# Side-chain replacements in a minibinder against an HPr family protein

The target is an HPr family phosphocarrier protein from Planctomycetota.

Target sequence: MWAGEGTLDEPVCQTTVQIRSQNGLHLRPAMQFVDLANQYDCEITIGNEKRRGDAKSIMHVIGLAAAAGTRLEITAKGPRAEEAVEVLRAFMERQTFDEEPSEDKK

Starting binder sequence: SIPPGPLSELLRLVKEDPEAGREQFREELRQIAKSGEMGFTEEEAEEIAEAFWEPLKEVADEVFPQ

A model of the two together, with the target as the first chain:
Amino acid sequence: MWAGEGTLDEPVCQTTVQIRSQNGLHLRPAMQFVDLANQYDCEITIGNEKRRGDAKSIMHVIGLAAAAGTRLEITAKGPRAEEAVEVLRAFMERQTFDEEPSEDKK
Amino acid sequence: SIPPGPLSELLRLVKEDPEAGREQFREELRQIAKSGEMGFTEEEAEEIAEAFWEPLKEVADEVFPQ
């Protein structure tokens, strides 16, 4: 007996991140975020009560215009949703360390 | 690397014809505002386009160096 086939029984995972970079979610981290999101087949949205969009669309992600301190929710629904949410959350945590002052001195 | 598609096409236009690239960028944000999908107004779309214009030009120069 099959179950769930006609109901589209899909996992849903959600997490909250806070933008910590002084420049907010600027273009380069936004591009990297979108590239990661596009590696997953699940449906992914990002936003808050003010603005919400498709995490796989660069225009939507920059349209969030998220400044430092902004809280955003990442929601994934479908295949590998839990993995997608965790990968994207971990990426957003790295953004607070992108500004290393002497890493490039060679 | 930059994924192929609309972003790379926009960046190339920004490099080759900055006025046209800027207007296309503004128009895309304005269309998102008109759709109501994301919750920002057309006025906010203009503010976003203005805020991201300089970063967009910088990325275009890096992806398509002279």

All structures and changes in binding described here were computed, not measured.

Round 1. E58P was predicted to be unfavorable for binding. Glu58, in the binder's third helix, had only grazed the target's Arg28, and the proline variant could not be placed on the target with confidence. Proline has no charge and no backbone amide hydrogen, so it may have disturbed the helix while also removing an attraction to the arginine.

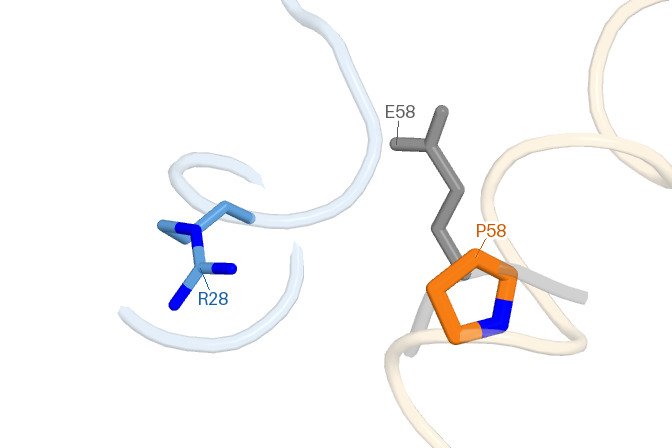
E58P is shown with the target's Arg28, with the old side chain in gray, the new one in orange and the target in blue. These views use one predicted model apiece and draw its polar contacts as dashes; the description keeps to bonds found in a majority of the models.

Round 2. F25Y was predicted to hurt binding. Phe25, in the binder's second helix, had rested against the target's Met59 and Ile62. Tyrosine adds only a hydroxyl, yet no reliable bound arrangement emerged. Those nonpolar side chains probably offered the hydroxyl little room and no good hydrogen-bond partner.

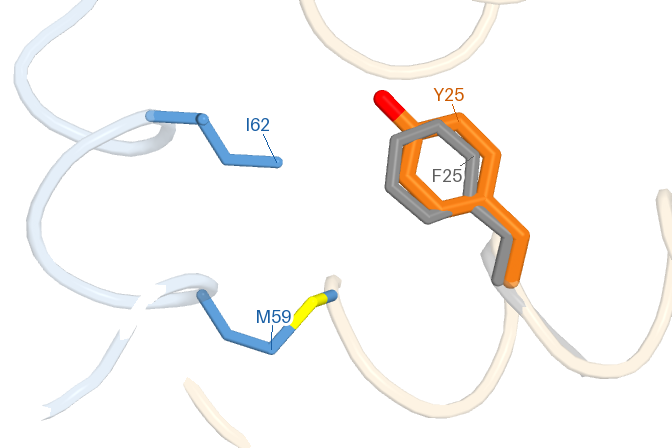
The F25Y variant is laid onto the earlier design's pose, beside the target's Met59 and Ile62.

Round 3. In the M38I variant, the modelled interaction with the target was weakened. Met38, in the loop between the binder's second and third helices, had made a backbone-to-backbone hydrogen bond with the target's Arg52 and packed against Arg52, Gly53, His60, Gly63 and Leu64. The variant's placement was uncertain. Isoleucine is about as large as methionine but less flexible, and may not have fitted the same space.

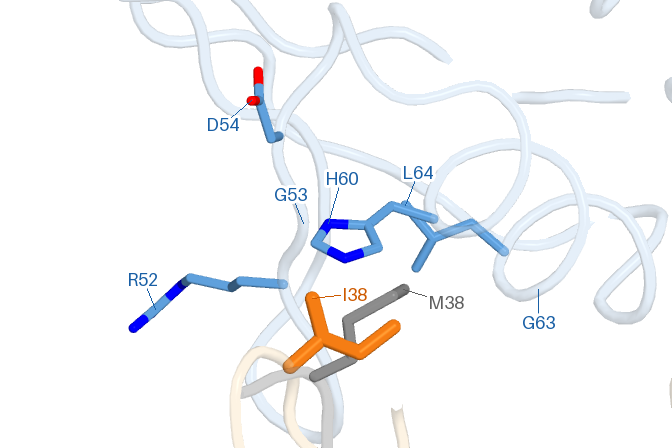
M38I is shown among the target's Arg52, Gly53, His60, Gly63 and Leu64.

Round 4. The I2N variant was expected to bind more weakly than the best design so far, still the starting sequence. Ile2, in the binder's N-terminal loop, had just brushed the target's Met31, and the asparagine variant had no dependable position on the target. A polar amide is a poor partner for methionine, though so marginal a contact explained the loss only in part.

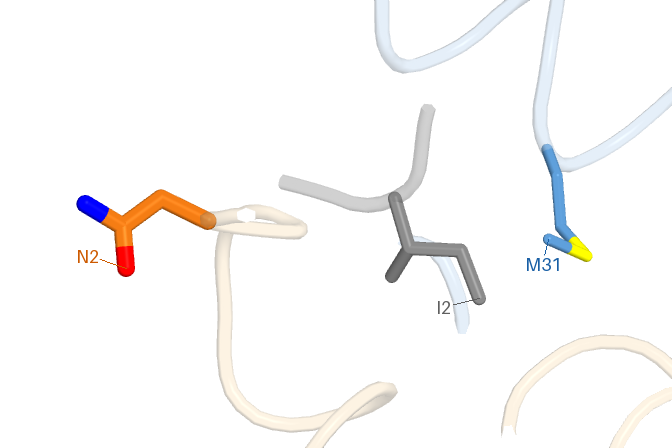
The I2N variant is laid onto the earlier design's pose, near the target's Met31.

Round 5. Relative to the best design so far, P55V made the predicted interaction much weaker. Pro55, in the binder's third helix, had packed against the target's Leu27, and with valine the complex could not be modelled confidently. Since valine is also nonpolar, the ring's shape or its effect on the helix probably mattered more than hydrophobicity.

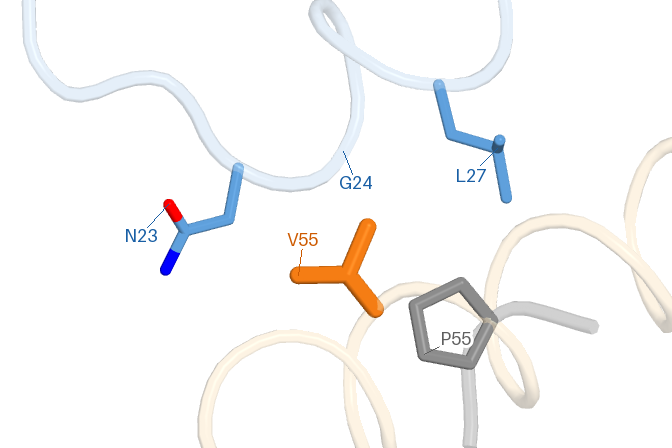
P55V is shown with the target's Asn23, Gly24 and Leu27.

Round 6. M38L was computed to be strongly unfavorable. Methionine had lain between the target's strand at Arg52 and Gly53 and its helix at His60 to Leu64, whereas the leucine variant found no convincing placement. As with isoleucine, a branched side chain of similar volume apparently could not stand in for the flexible, unbranched one.

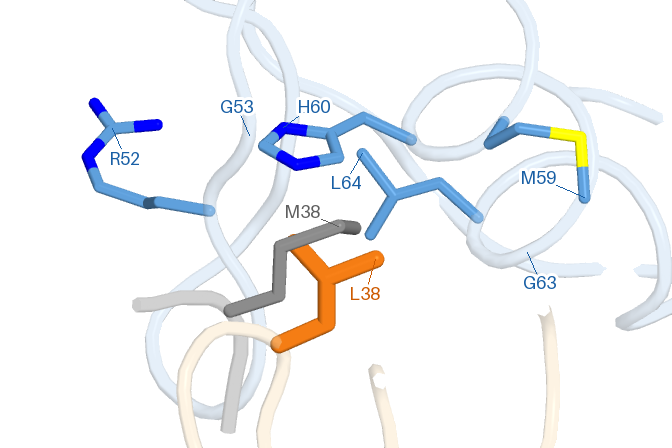
M38L is shown with the target's Arg52, Gly53, Met59, His60, Gly63 and Leu64.

Round 7. The replacement I2L was predicted to help binding. Where the binder's Ile2 had scarcely reached the target's Met31, Leu2 packed against it. Leucine branches one carbon farther from the backbone, which may have brought its methyl groups within reach. Together with the asparagine result, this suggested a preference for a suitably shaped nonpolar group. I2L was carried forward.

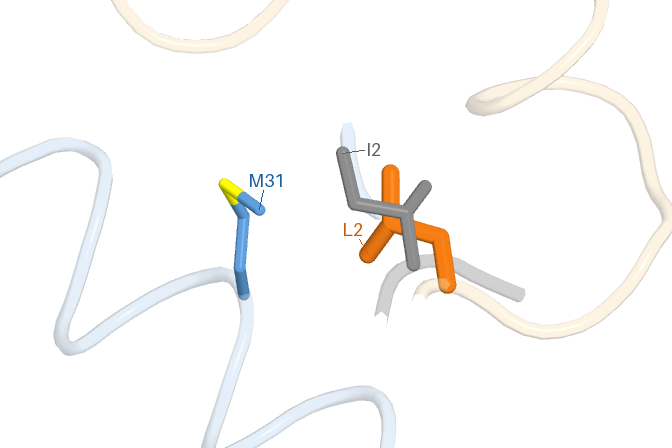
I2L is shown beside the target's Met31.

Round 8. In the P3S variant, predicted binding was greatly weakened. Pro3, in the binder's N-terminal loop, had made only glancing contact with the target's Asp35, and serine kept no consistent contact at all. That difference did not account for so large a loss. One possibility is that proline's rigidity had held the neighboring Leu2 in place.

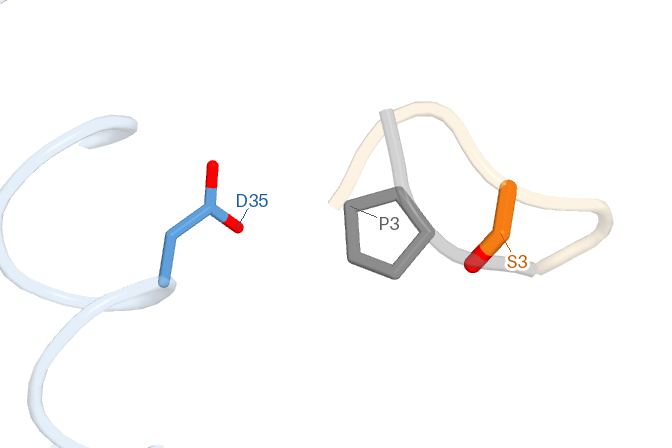
P3S is shown near the target's Asp35.

Round 9. M38L, now made in the design carrying Leu2, was expected to bind far more weakly than the best design so far. The binder's Met38 had still supplied the backbone hydrogen bond to the target's Arg52 and the packing around His60, and leucine again left the complex poorly defined. The gain near the N-terminus did not offset the apparent misfit in this loop.

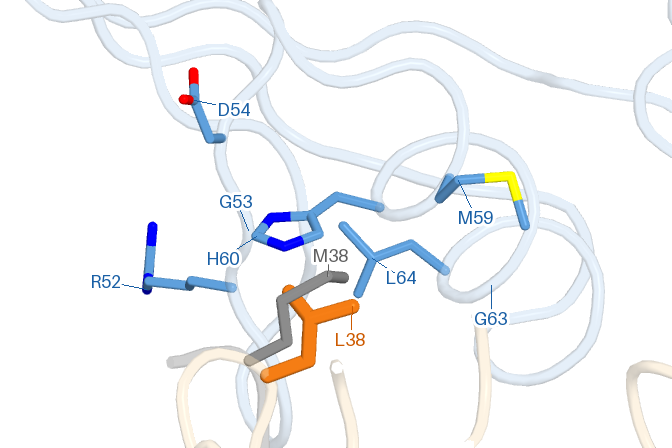
M38L is shown amid the target's Arg52, Gly53, Asp54, His60, Gly63 and Leu64.

Round 10. Compared with the best design so far, E44L sharply weakened the modelled interaction. Glu44, in the binder's third helix, had formed a salt bridge with Arg51 on a target strand. Leucine cannot pair with that positive charge, and the variant had no trustworthy bound arrangement. The salt bridge probably helped to anchor this end of the helix.

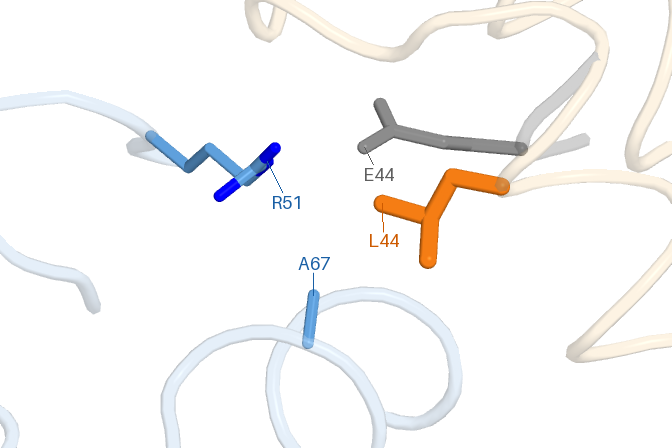
E44L is shown with the target's Arg51 and Ala67.

Round 11. F52N was predicted to be favorable. Phe52, in the binder's third helix, had packed against the target's His26, Leu27 and Ile62. Asparagine kept the Ile62 contact and made a hydrogen bond to the backbone of Leu27. Elsewhere, the binder's Ile48 gained packing on the target's Ile62, and the binder's Glu58 formed a salt bridge with the target's Arg28. The smaller amide may have both satisfied an exposed backbone group and let the helix settle closer. F52N was kept alongside I2L.

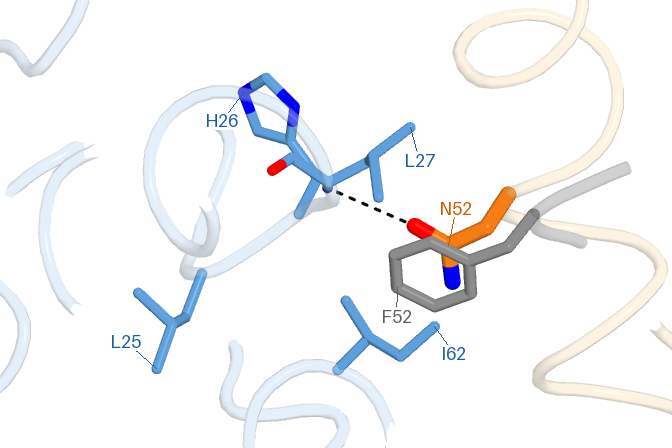
F52N is shown with the target's Leu25, His26, Leu27 and Ile62.

Round 12. L29I neither helped nor hurt predicted binding to any clear degree. Leu29, in the binder's second helix, had packed against the target's Met59, while isoleucine only skimmed Met59 and Ile62. The backbone hydrogen bond between the binder's Met38 and the target's Arg52 also disappeared, so the contacts did not explain why the outcome held level. Leu29 was retained.

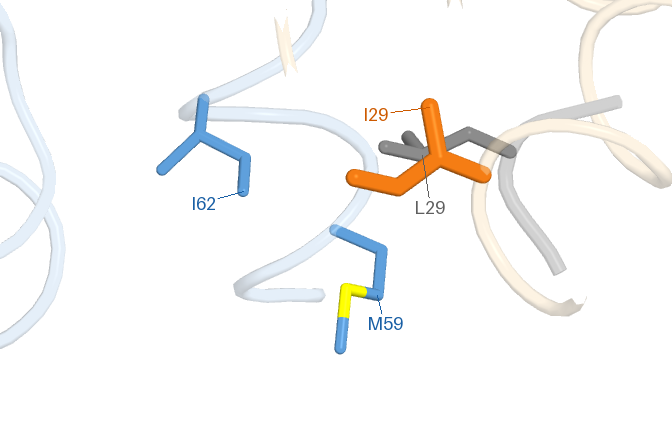
L29I is shown beside the target's Met59 and Ile62.

Round 13. In the M38V variant, the computed interaction was strengthened. The binder's Val38 kept the backbone hydrogen bond to the target's Arg52 and the packing on His60, but gave up methionine's packing on Arg52, Gly53, Gly63 and Leu64. More extensive contact had therefore not meant a better design. Valine may have been small enough to seat the loop comfortably where isoleucine and leucine were too bulky and methionine had to flex. M38V was carried forward with I2L and F52N.

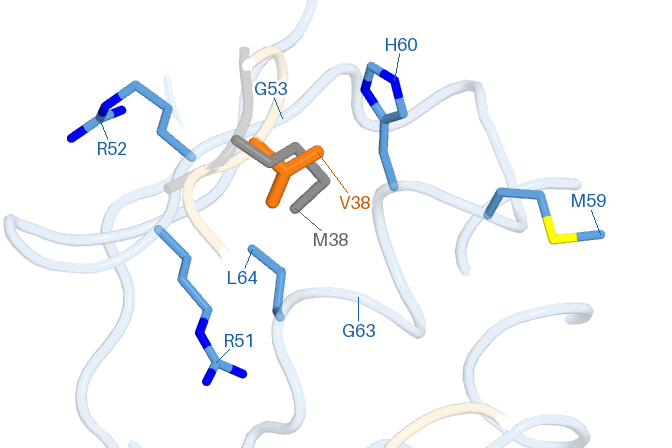
M38V is shown among the target's Arg51, Arg52, Gly53, His60, Gly63 and Leu64.

Round 14. The I32V variant and the best design so far were expected to bind about equally. Ile32, in the binder's second helix, had packed against the target's Met59 and His60, and the shorter valine reached only His60. The lost contact seemed dispensable, perhaps because the binder's Phe25 and Leu29 also covered Met59. Ile32 stayed.

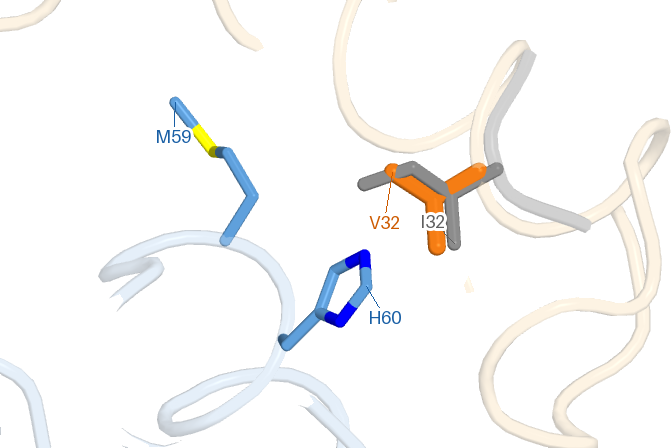
I32V is shown with the target's Met59 and His60.

Round 15. Relative to the best design so far, I48N made the predicted interaction weaker. Ile48, in the binder's third helix, had lain against the target's Ile62, Gly63 and Ala65. Asparagine kept the Ala65 contact and hydrogen-bonded to the backbone of Gly63, and the binder's Val38 gained packing on the target's Gly53. These additions apparently did not repay the lost nonpolar cover. Unlike the asparagine at binder position 52, this one gave up contact with Ile62.

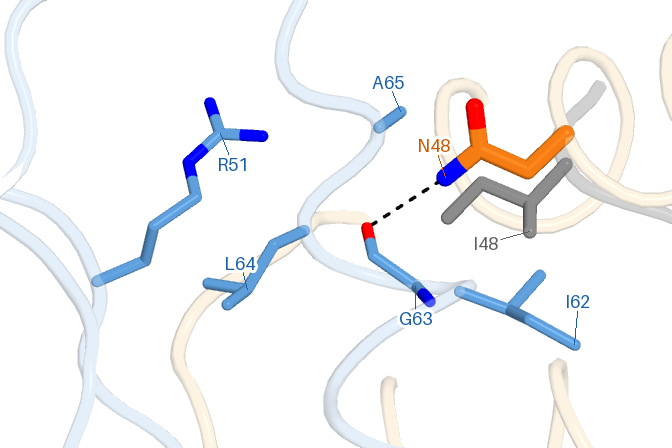
I48N is shown with the target's Arg51, Ile62, Gly63, Leu64 and Ala65.

Round 16. V38L was predicted to be highly unfavorable. The binder's Leu38 kept valine's packing on the target's His60 and added Arg52 and Leu64, but the backbone hydrogen bond to Arg52 was lost. The extra bulk may have pushed the loop off the strand. That bond was unlikely to be the whole explanation, since it had vanished in round 12 at no clear cost.

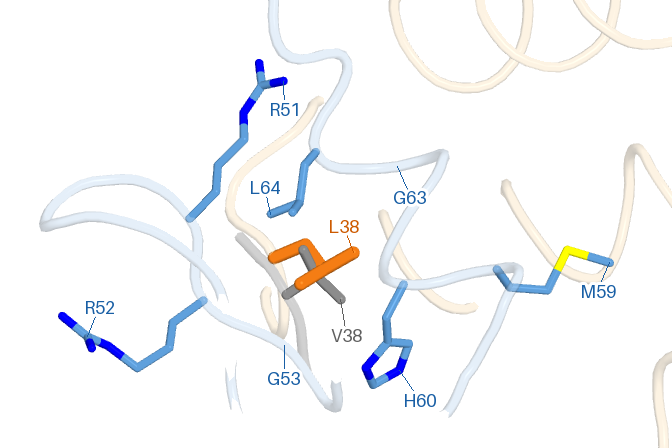
V38L is shown among the target's Arg52, Gly53, His60, Gly63 and Leu64.

Round 17. V38H was computed to hurt binding severely. Like valine, histidine in this binder loop kept the backbone hydrogen bond to the target's Arg52 and packed against His60, and it added a further hydrogen bond to the Arg52 backbone. The contacts alone did not explain the loss. A rigid, polar ring may have been costly to bury in a space that had accepted only compact valine or pliable methionine.

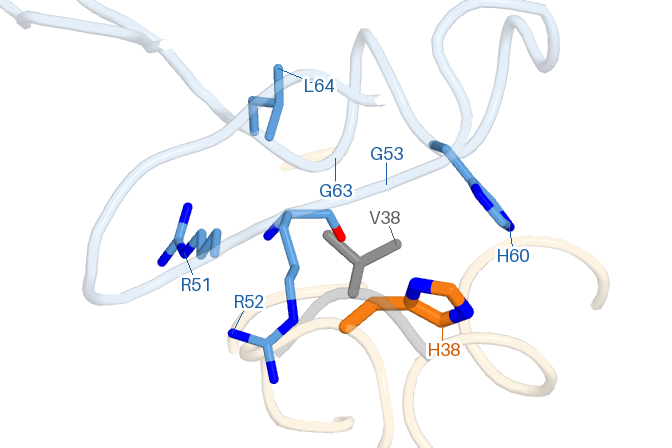
V38H is shown with the target's Arg51, Arg52, Gly53, His60 and Leu64.

The best design overall came from round 13 and carried I2L, M38V and F52N. It was predicted to bind far better than the starting design, with a confidently modelled interface.

Final binder sequence: SLPPGPLSELLRLVKEDPEAGREQFREELRQIAKSGEVGFTEEEAEEIAEANWEPLKEVADEVFPQ

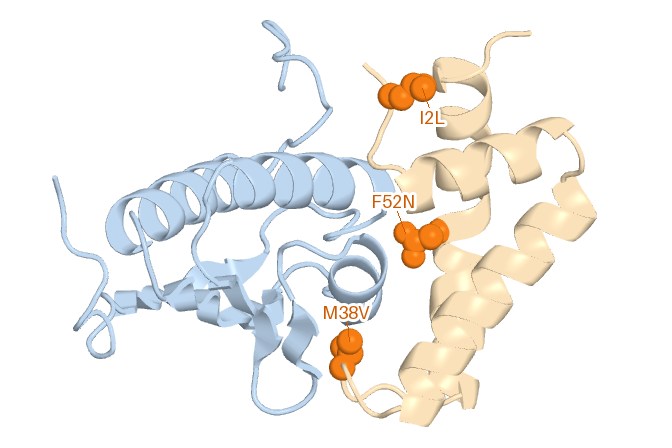
The final complex is shown with the target in pale blue, the binder in pale orange and the side chains that differ from the start as orange spheres.

The predictions favored nonpolar cover over the target's helical patch at Met59, His60 and Ile62, supplied by the binder's Phe25, Leu29 and Ile32, with Ile48 extending it to Gly63 and Ala65. Conservative changes were tolerated at binder positions 29 and 32, while a hydroxyl at 25 or an amide at 48 was disfavored. The target's Leu27 and Met31 formed another nonpolar patch, met by the binder's Pro55, Leu56, Val59 and Leu7. Proline was preferred to valine at 55 and to serine at 3. Leucine was the best residue tried at binder position 2, although its packing on Met31 was not evident in the final complex.

The favored polar contacts were specific: the binder's Glu44 paired with the target's Arg51, its Glu58 and Glu62 paired with Arg28, and its Asn52 reached the backbone of Leu27. The predictions argued against leucine at 44 or proline at 58. At binder position 38 they favored a small valine, with the backbone bonded to the target's Arg52, and disfavored isoleucine, leucine and histidine. Added contacts or hydrogen bonds did not by themselves improve predicted binding when the side chain seemed to suit its site poorly.